# Minibinder design against an AlpA family phage regulatory protein

The starting design was a helical minibinder of 77 residues, modelled against an AlpA family phage regulatory protein from Burkholderiaceae.

Target sequence: MATKVAIAQPAGGASLPTPEALPADGFTRWSGLKAFVPFSRETLRKRELEGRFPRRVHLGSARCAAWPNREIHRWLSDPAGYRAPEAA

Starting design: SLSDEEKLELIEKAIEALRTGSPEAIELRKRAIRLILKEFPDVDPEELAEMPPEEFVKFLRDYARMIEARLAARGGG

The predicted pose of the binder on its target:
């Protein structure tokens, strides 16, 4: 069952609260992703183009970009070894 | 190799040392950079070494949040 993912959040400091947990399915938009990735959006785009970060998808419109949670979990588990699937 | 909990401990020590100007800051920064390069081997080492302290602290905080997200994903049962 759920563990204590709601770790005490230190008050003071410049950090935003830590996200509770990334859902196993679904999508995360940039606003959620930026909370726990240590790269600028531009750097993530470069990694994405190189296949070293999950590829974004567009949900309904070109302005609605999001990243699949399944791929984010794969990346979180091993960022150094992560390779995005190629198009078949 | 460090566990994710040990990585968080190193990161927090590095942040505190950099924030307070501790004598340990130089060594803790070097250890933190080595950790970052192991996790993200395509990051430029000189970019990390030359990063202003406040920018490096922000990087470390974001990296800590990433590790916490990884732990939360595993800590379910």

The binder met the target with two segments. In the first, the end of helix 2 and the following loop, Phe40 lay against target Pro38, Phe39, Trp75 and Pro79. Nearby, binder Glu39 made a backbone hydrogen bond with target Ala80, and binder Asp42 formed a salt bridge with target Arg47. In the second, helix 4, Phe59 and Asp62 touched target Pro38, Met66 reached target Trp75, Leu76 and Pro79, and Arg65 and Arg70 hydrogen-bonded to the target backbone at Ala35 and Leu76.

All structures and binding effects described here were computed, and none has been tested by experiment. Each trial was made from, and compared with, the best design up to that point, called the working design.

## Trial 1: E39D

E39D was predicted to strengthen binding greatly. At the end of binder helix 2, aspartate kept both the contact with target Pro79 and the backbone hydrogen bond with target Ala80, while binder Met66 lost touch with target Leu76. These contacts do not explain the gain, though a shorter acidic side chain may suit the turn out of the helix. The mutation entered the working design.

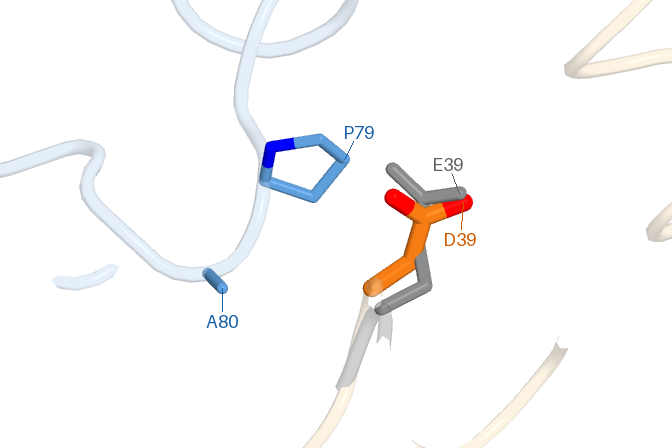
E39D beside target Pro79 and Ala80, with the old side chain in gray, the new one in orange and target residues in blue. The close-ups each come from a single predicted structure, whose polar contacts are dashed; the discussion ignores those that don't recur across predictions.

## Trial 2: T20S + R65I

T20S + R65I was computed to be unfavorable and was not kept. Binder position 20, in helix 1, lay off the interface with either residue. In helix 4, Ile65 retained arginine's contact with target Phe36 and added target Pro19, and binder Met66 gained target Pro38. The extra contacts did not pay off, and either mutation could have been responsible.

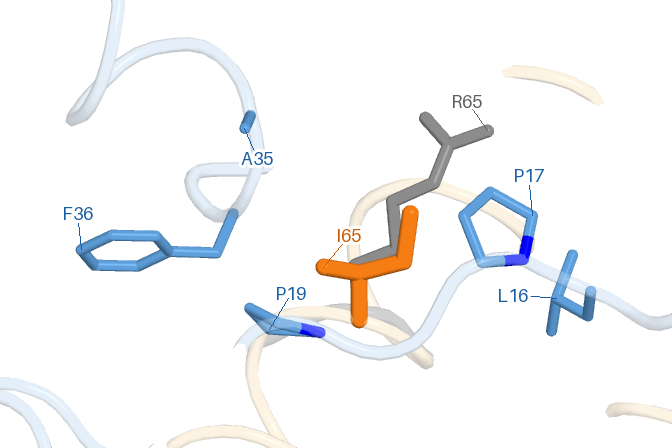
R65I near target Pro19, Ala35 and Phe36.

## Trial 3: D39M + F40W

D39M + F40W was predicted to be strongly deleterious, and the variant could not be placed reliably on the target. Binder Phe40 had fitted among target Pro38, Phe39, Trp75 and Pro79, where tryptophan's double ring may be too large. Methionine also displaced the favorable Asp39 next door, so the causes could not be separated. Both mutations were dropped.

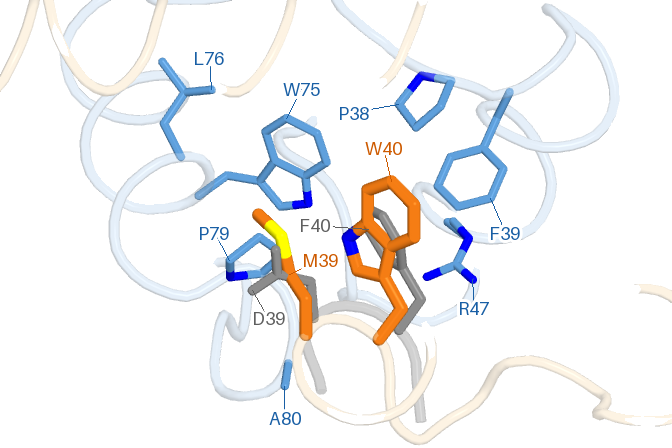
D39M + F40W overlaid on the earlier pose, near target Pro38, Phe39, Trp75, Pro79 and Ala80.

## Trial 4: A69E + A73R

With A69E + A73R, the modelled interaction became much weaker, leaving no dependable binding pose. In binder helix 4, Ala69 had rested on target Phe36 and Leu76, while Ala73 had only grazed target Ala21 and His73. Long, charged side chains probably suit this largely nonpolar surface poorly, since they must shed water to lie against it. The working design was unchanged.

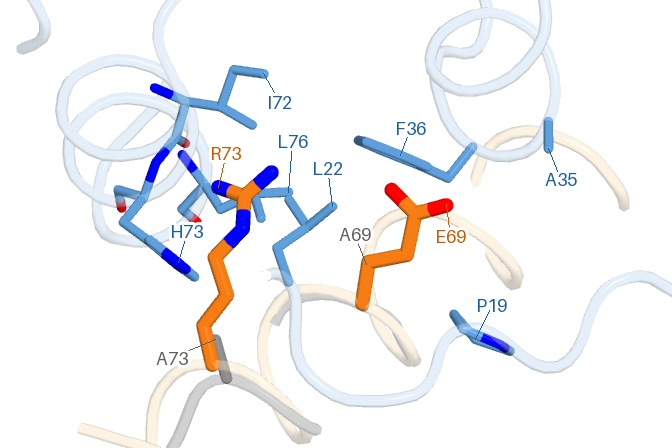
A69E + A73R overlaid on the earlier pose, near target Phe36, His73 and Leu76.

## Trial 5: F40Y + P41I

F40Y + P41I was predicted to weaken binding severely and was rejected. The binder loop had presented Phe40 to the hydrophobic patch around target Trp75, and Pro41 to target Ala80, but the variant's placement was uncertain. Tyrosine may have pushed a hydroxyl into nonpolar surroundings, or losing proline may have loosened the loop.

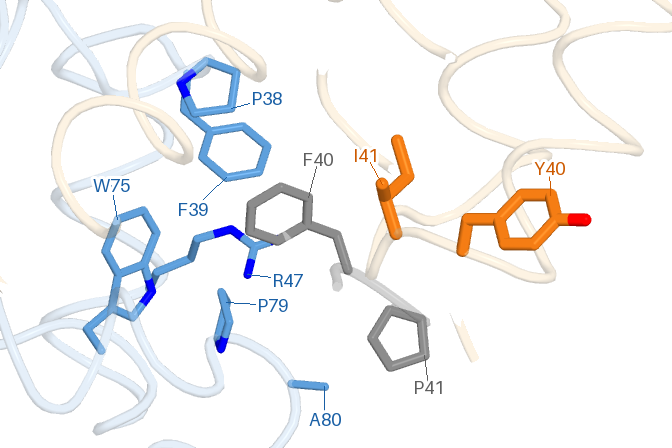
F40Y + P41I overlaid on the earlier pose, near target Phe39, Trp75, Pro79 and Ala80.

## Trial 6: V43L + A73I

V43L + A73I was predicted to be beneficial. In the binder loop, Leu43 touched target Phe39 as valine had. In helix 4, Ile73 replaced alanine's glancing contacts with firmer ones to target His73 and Leu76, and Met66 gained target Pro38. Fuller hydrophobic coverage is a plausible explanation, although neither mutation was tested alone. Both joined E39D in the working design.

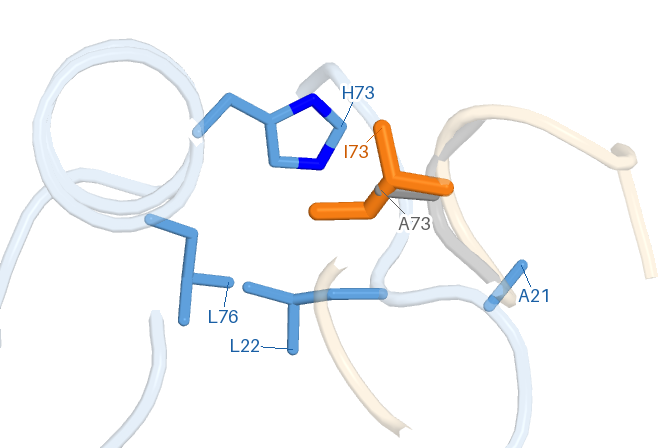
A73I near target Ala21, Leu22, His73 and Leu76.

## Trial 7: E68H + A72L

E68H + A72L was predicted to be neutral. In binder helix 4, His68 reached target Thr18, where glutamate had made no lasting contact, and Leu72 extended alanine's contact with target Ala21 to Thr18 and Glu20. These target residues lie in a loop near the N-terminus, which may be too exposed or mobile to reward added contact. The pair was not carried forward.

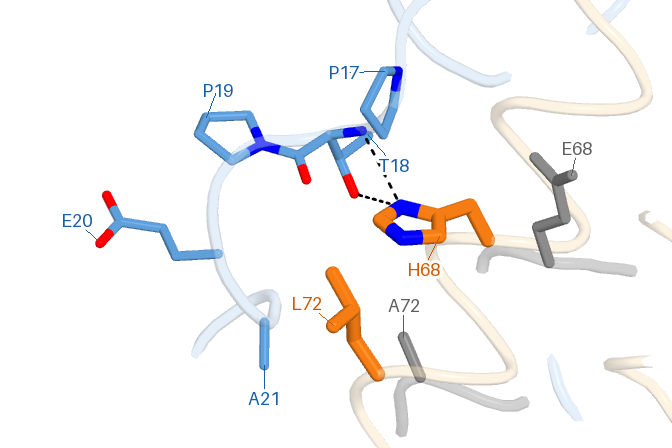
E68H + A72L beside target Thr18, Pro19, Glu20 and Ala21.

## Trial 8: P41G + A72S

The modelled interaction weakened with P41G + A72S, and the pair was set aside. Binder Pro41 had touched target Ala80 and binder Ala72 had touched target Ala21, but neither replacement held a consistent contact. Besides giving up these small nonpolar contacts, the variant traded rigid proline for flexible glycine, which may have made the loop harder to order.

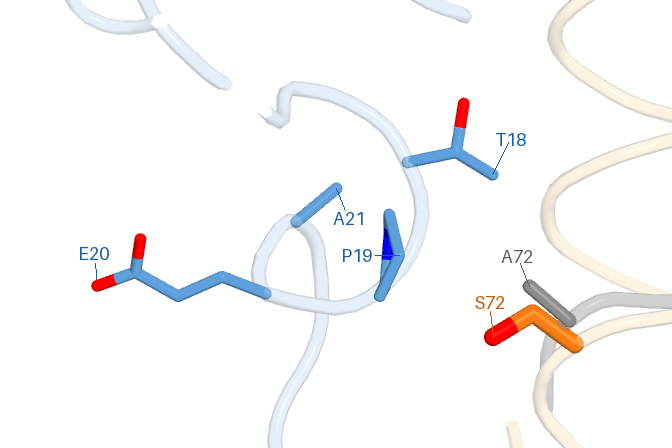
A72S near target Pro19, Glu20 and Ala21.

## Trial 9: F40V + R65S

F40V + R65S was computed to be highly unfavorable. Binder Val40 still met target Pro38, Phe39 and Pro79 but no longer reached Trp75. Binder Ser65 only brushed target Ala35 and Phe36, against which arginine had lain. Shortening both side chains probably left too much hydrophobic surface uncovered, and added contact between binder Asp42 and target Arg47 did not compensate. Neither mutation was kept.

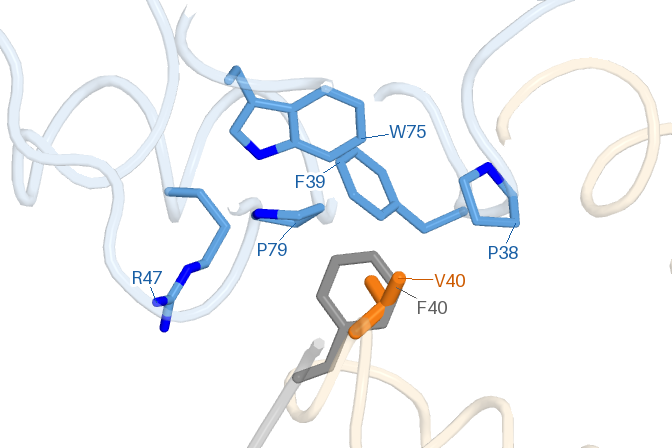
F40V among target Pro38, Phe39, Trp75 and Pro79.

## Trial 10: D39Y + E68K

D39Y + E68K was predicted to weaken binding sharply and was discarded. Binder Tyr39 preserved the contact with target Pro79 and the backbone bond to target Ala80, while Lys68 skimmed target Pro19. Elsewhere, binder Asp42 gained a salt bridge with target Arg52, and binder Ala72 lost target Ala21. So large a drop is not evident from these contacts, and the preserved backbone bond was not enough to prevent it.

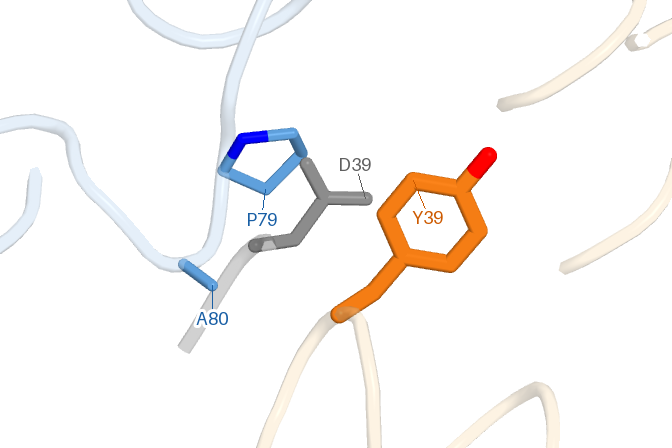
D39Y beside target Pro79 and Ala80.

## Trial 11: G77M

G77M left predicted binding essentially unchanged. The binder's last residue made no sustained contact with the target as either glycine or methionine, so the added hydrophobic side chain apparently had nothing to bury against. The working design retained glycine.

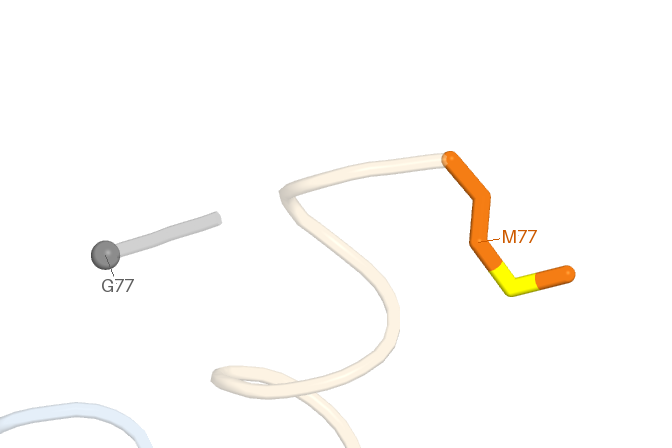
G77M with the old binder overlaid on the new pose and no target residue close enough to be drawn.

## Trial 12: P41A + A72G

P41A + A72G was predicted to be very deleterious, and modelling gave no trustworthy arrangement of the complex. Binder Pro41 and Ala72 had contacted target Ala80 and Ala21, respectively. Alanine restrains a loop less than proline does, and glycine tends to destabilize a helix, so both binding segments may have lost rigidity. The mutations were not adopted.

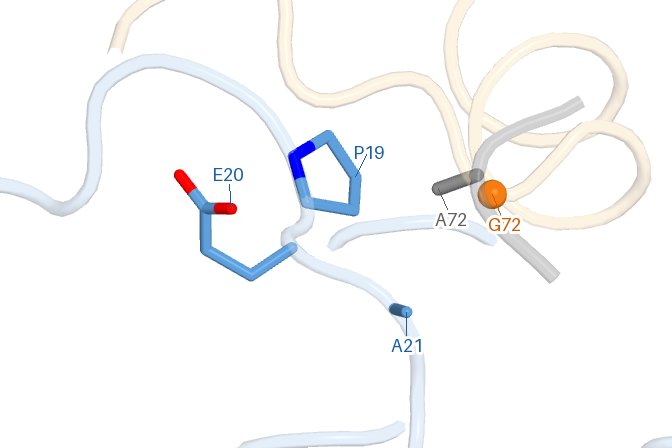
A72G overlaid on the earlier pose, near target Pro19, Glu20 and Ala21.

## Trial 13: R65T + R70K

R65T + R70K was predicted to weaken binding. Binder Thr65 kept target Phe36 but lost Ala35, and Lys70 touched target Leu76 and Ser77 without arginine's hydrogen bond to the Leu76 backbone. Binder Met66 also lost target Pro38, and binder Ala69 and Ile73 both lost target Leu76. Helix 4 therefore seemed less well seated, despite a new salt bridge between binder Asp42 and target Arg52. Both arginines stayed.

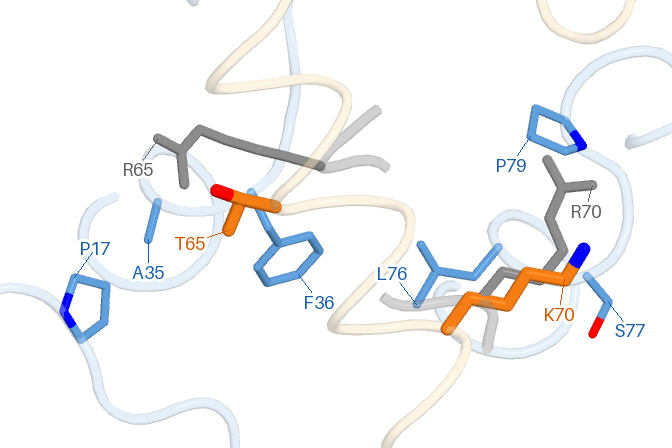
R65T + R70K near target Ala35, Phe36, Leu76 and Ser77.

## Trial 14: L43Y + I73L

L43Y + I73L was computed to be unfavorable and was left out. Binder Tyr43 exchanged leucine's contact with target Phe39 for a hydrogen bond to the target Pro38 backbone. Binder Leu73 kept target His73 but touched Pro19 in place of Leu76. Binder Phe40 and Arg65 gained target Arg47 and Leu16, respectively, while binder Ala72 lost target Ala21. The contacts with target Phe39 and Leu76 may have been worth more than their replacements.

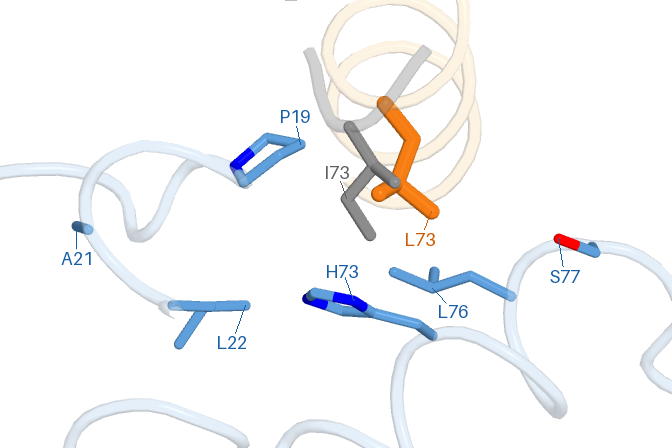
I73L near target Pro19, His73 and Leu76.

## Trial 15: M66L + R70M

The modelled interaction was far weaker with M66L + R70M, for which no credible pose emerged. In binder helix 4, Met66 had spanned target Pro38 and Trp75, and Arg70 had hydrogen-bonded to the target Leu76 backbone. Branched leucine may fit less well than flexible methionine at 66, and methionine cannot donate that bond at 70. The pair was rejected.

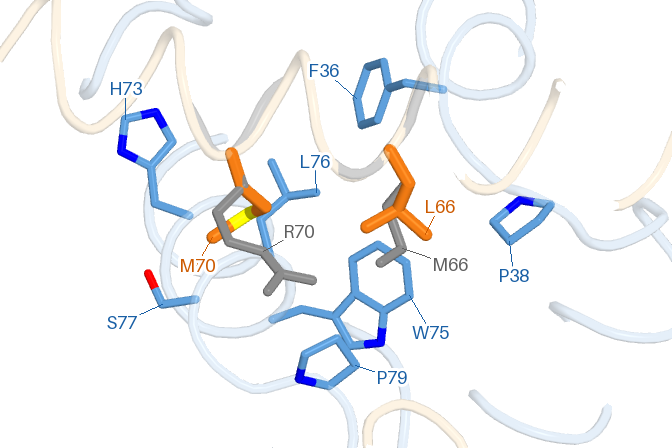
M66L + R70M overlaid on the earlier pose, near target Pro38, Trp75 and Leu76.

## Trial 16: E68M

E68M was predicted to be neutral and was not retained. Methionine in binder helix 4 reached target Pro19, whereas glutamate had no persistent partner. As in trial 7, added contact with the target's N-terminal loop brought no clear benefit, suggesting that this edge of the interface contributes little.

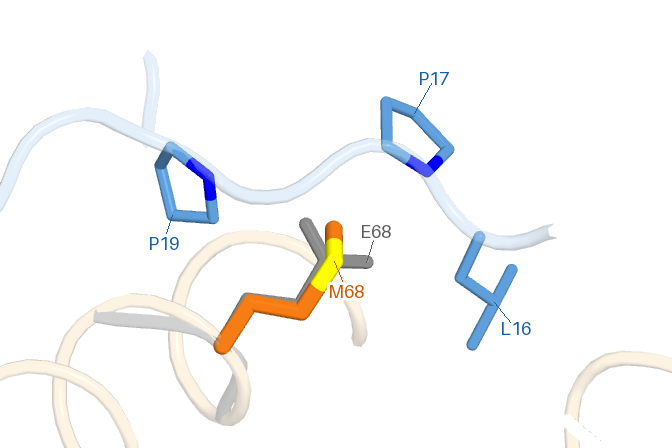
E68M near target Leu16, Pro17 and Pro19, with the old binder overlaid on the new pose.

## Trial 17: D39F + M66V

D39F + M66V was computed to be strongly unfavorable, and the binder's position could not be established. Phenylalanine put a bulky ring where binder Asp39 had met target Pro79 and Ala80. Valine is shorter than binder Met66 and less suited to a helix, so it may not bridge target Pro38 and Trp75. Either change could account for the result, and neither was kept.

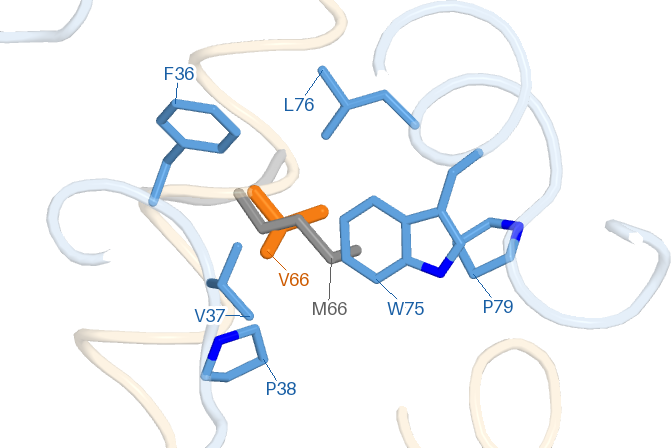
M66V overlaid on the earlier pose, near target Phe36, Pro38, Trp75 and Leu76.

## Trial 18: D39V

D39V was predicted to weaken binding greatly. Binder Val39 still touched target Pro79, but the backbone hydrogen bond to target Ala80 disappeared, as did binder Pro41's contact with that residue. This single mutation showed that position 39 was sensitive by itself. Valine's branching close to the backbone may have distorted the exit from helix 2. Aspartate remained in the working design.

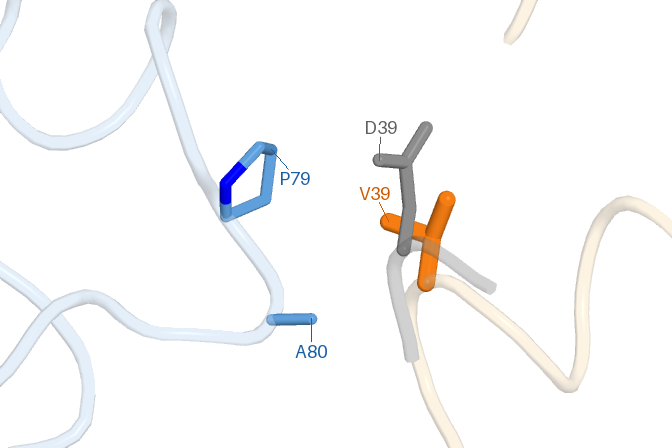
D39V beside target Pro79 and Ala80.

## Trial 19: F59M + Y63W

F59M + Y63W was predicted to be highly deleterious and was not adopted. Both positions in binder helix 4 still touched target Pro38. However, binder Leu43 lost target Phe39, and binder Ala69 lost target Phe36, which binder Met66 now touched. Reshaping the aromatic pair may have shifted the packing on either side of target Pro38.

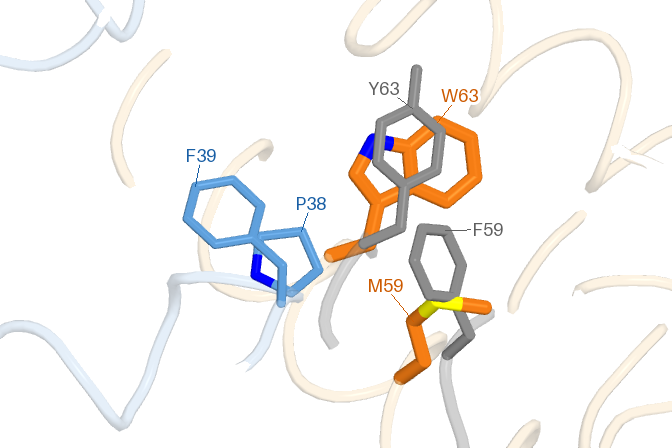
F59M + Y63W beside target Pro38 and Phe39.

## The final design and what the target wants

The best design was the one reached in trial 6, carrying E39D + V43L + A73I. It had a confidently modelled interface and was predicted to bind much more strongly than the starting design.

Final design: SLSDEEKLELIEKAIEALRTGSPEAIELRKRAIRLILKDFPDLDPEELAEMPPEEFVKFLRDYARMIEARLAIRGGG

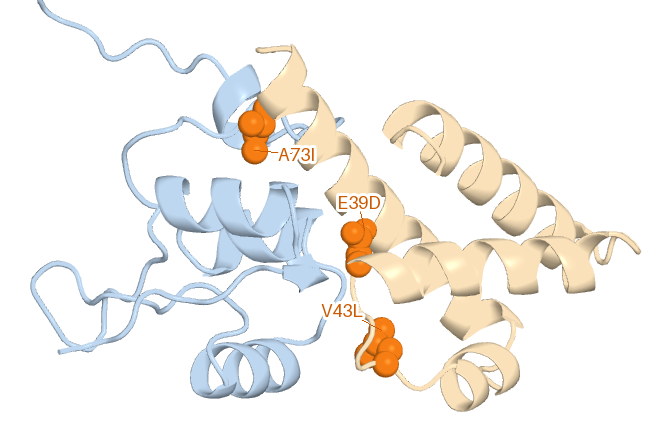
The final complex, with the target in pale blue, the binder in pale orange and side chains that differ from the start as orange spheres.

The predictions favored close coverage of the hydrophobic surface formed by target Phe36, Pro38, Phe39, Trp75, Leu76 and Pro79. The clearest preference was for aspartate at binder position 39, beside target Pro79 and Ala80. It outperformed glutamate and valine in single mutations, and every variant with methionine or an aromatic there fared much worse.

The other preferences came from paired mutations and are less certain. In the binder loop, the predictions favored phenylalanine at 40 to reach target Trp75, rigid proline at 41, and leucine at 43 against target Phe39. Binder Asp42 supplied a salt bridge to target Arg47 but was never varied. Along helix 4, they favored Phe59 and Tyr63 at target Pro38, flexible Met66 between target Pro38 and Trp75, small Ala69, and Ile73 against target His73 and Leu76. Arginine was preferred at 65, lying along target Ala35 and Phe36, and at 70, bonding to the target Leu76 backbone.

The models argued against resizing the ring at binder position 40, replacing Pro41, shortening the arginines, or putting charges at both 69 and 73. Added contact with the target's N-terminal loop from binder positions 68 and 72 brought no predicted gain, nor did a larger residue at the binder's C-terminus.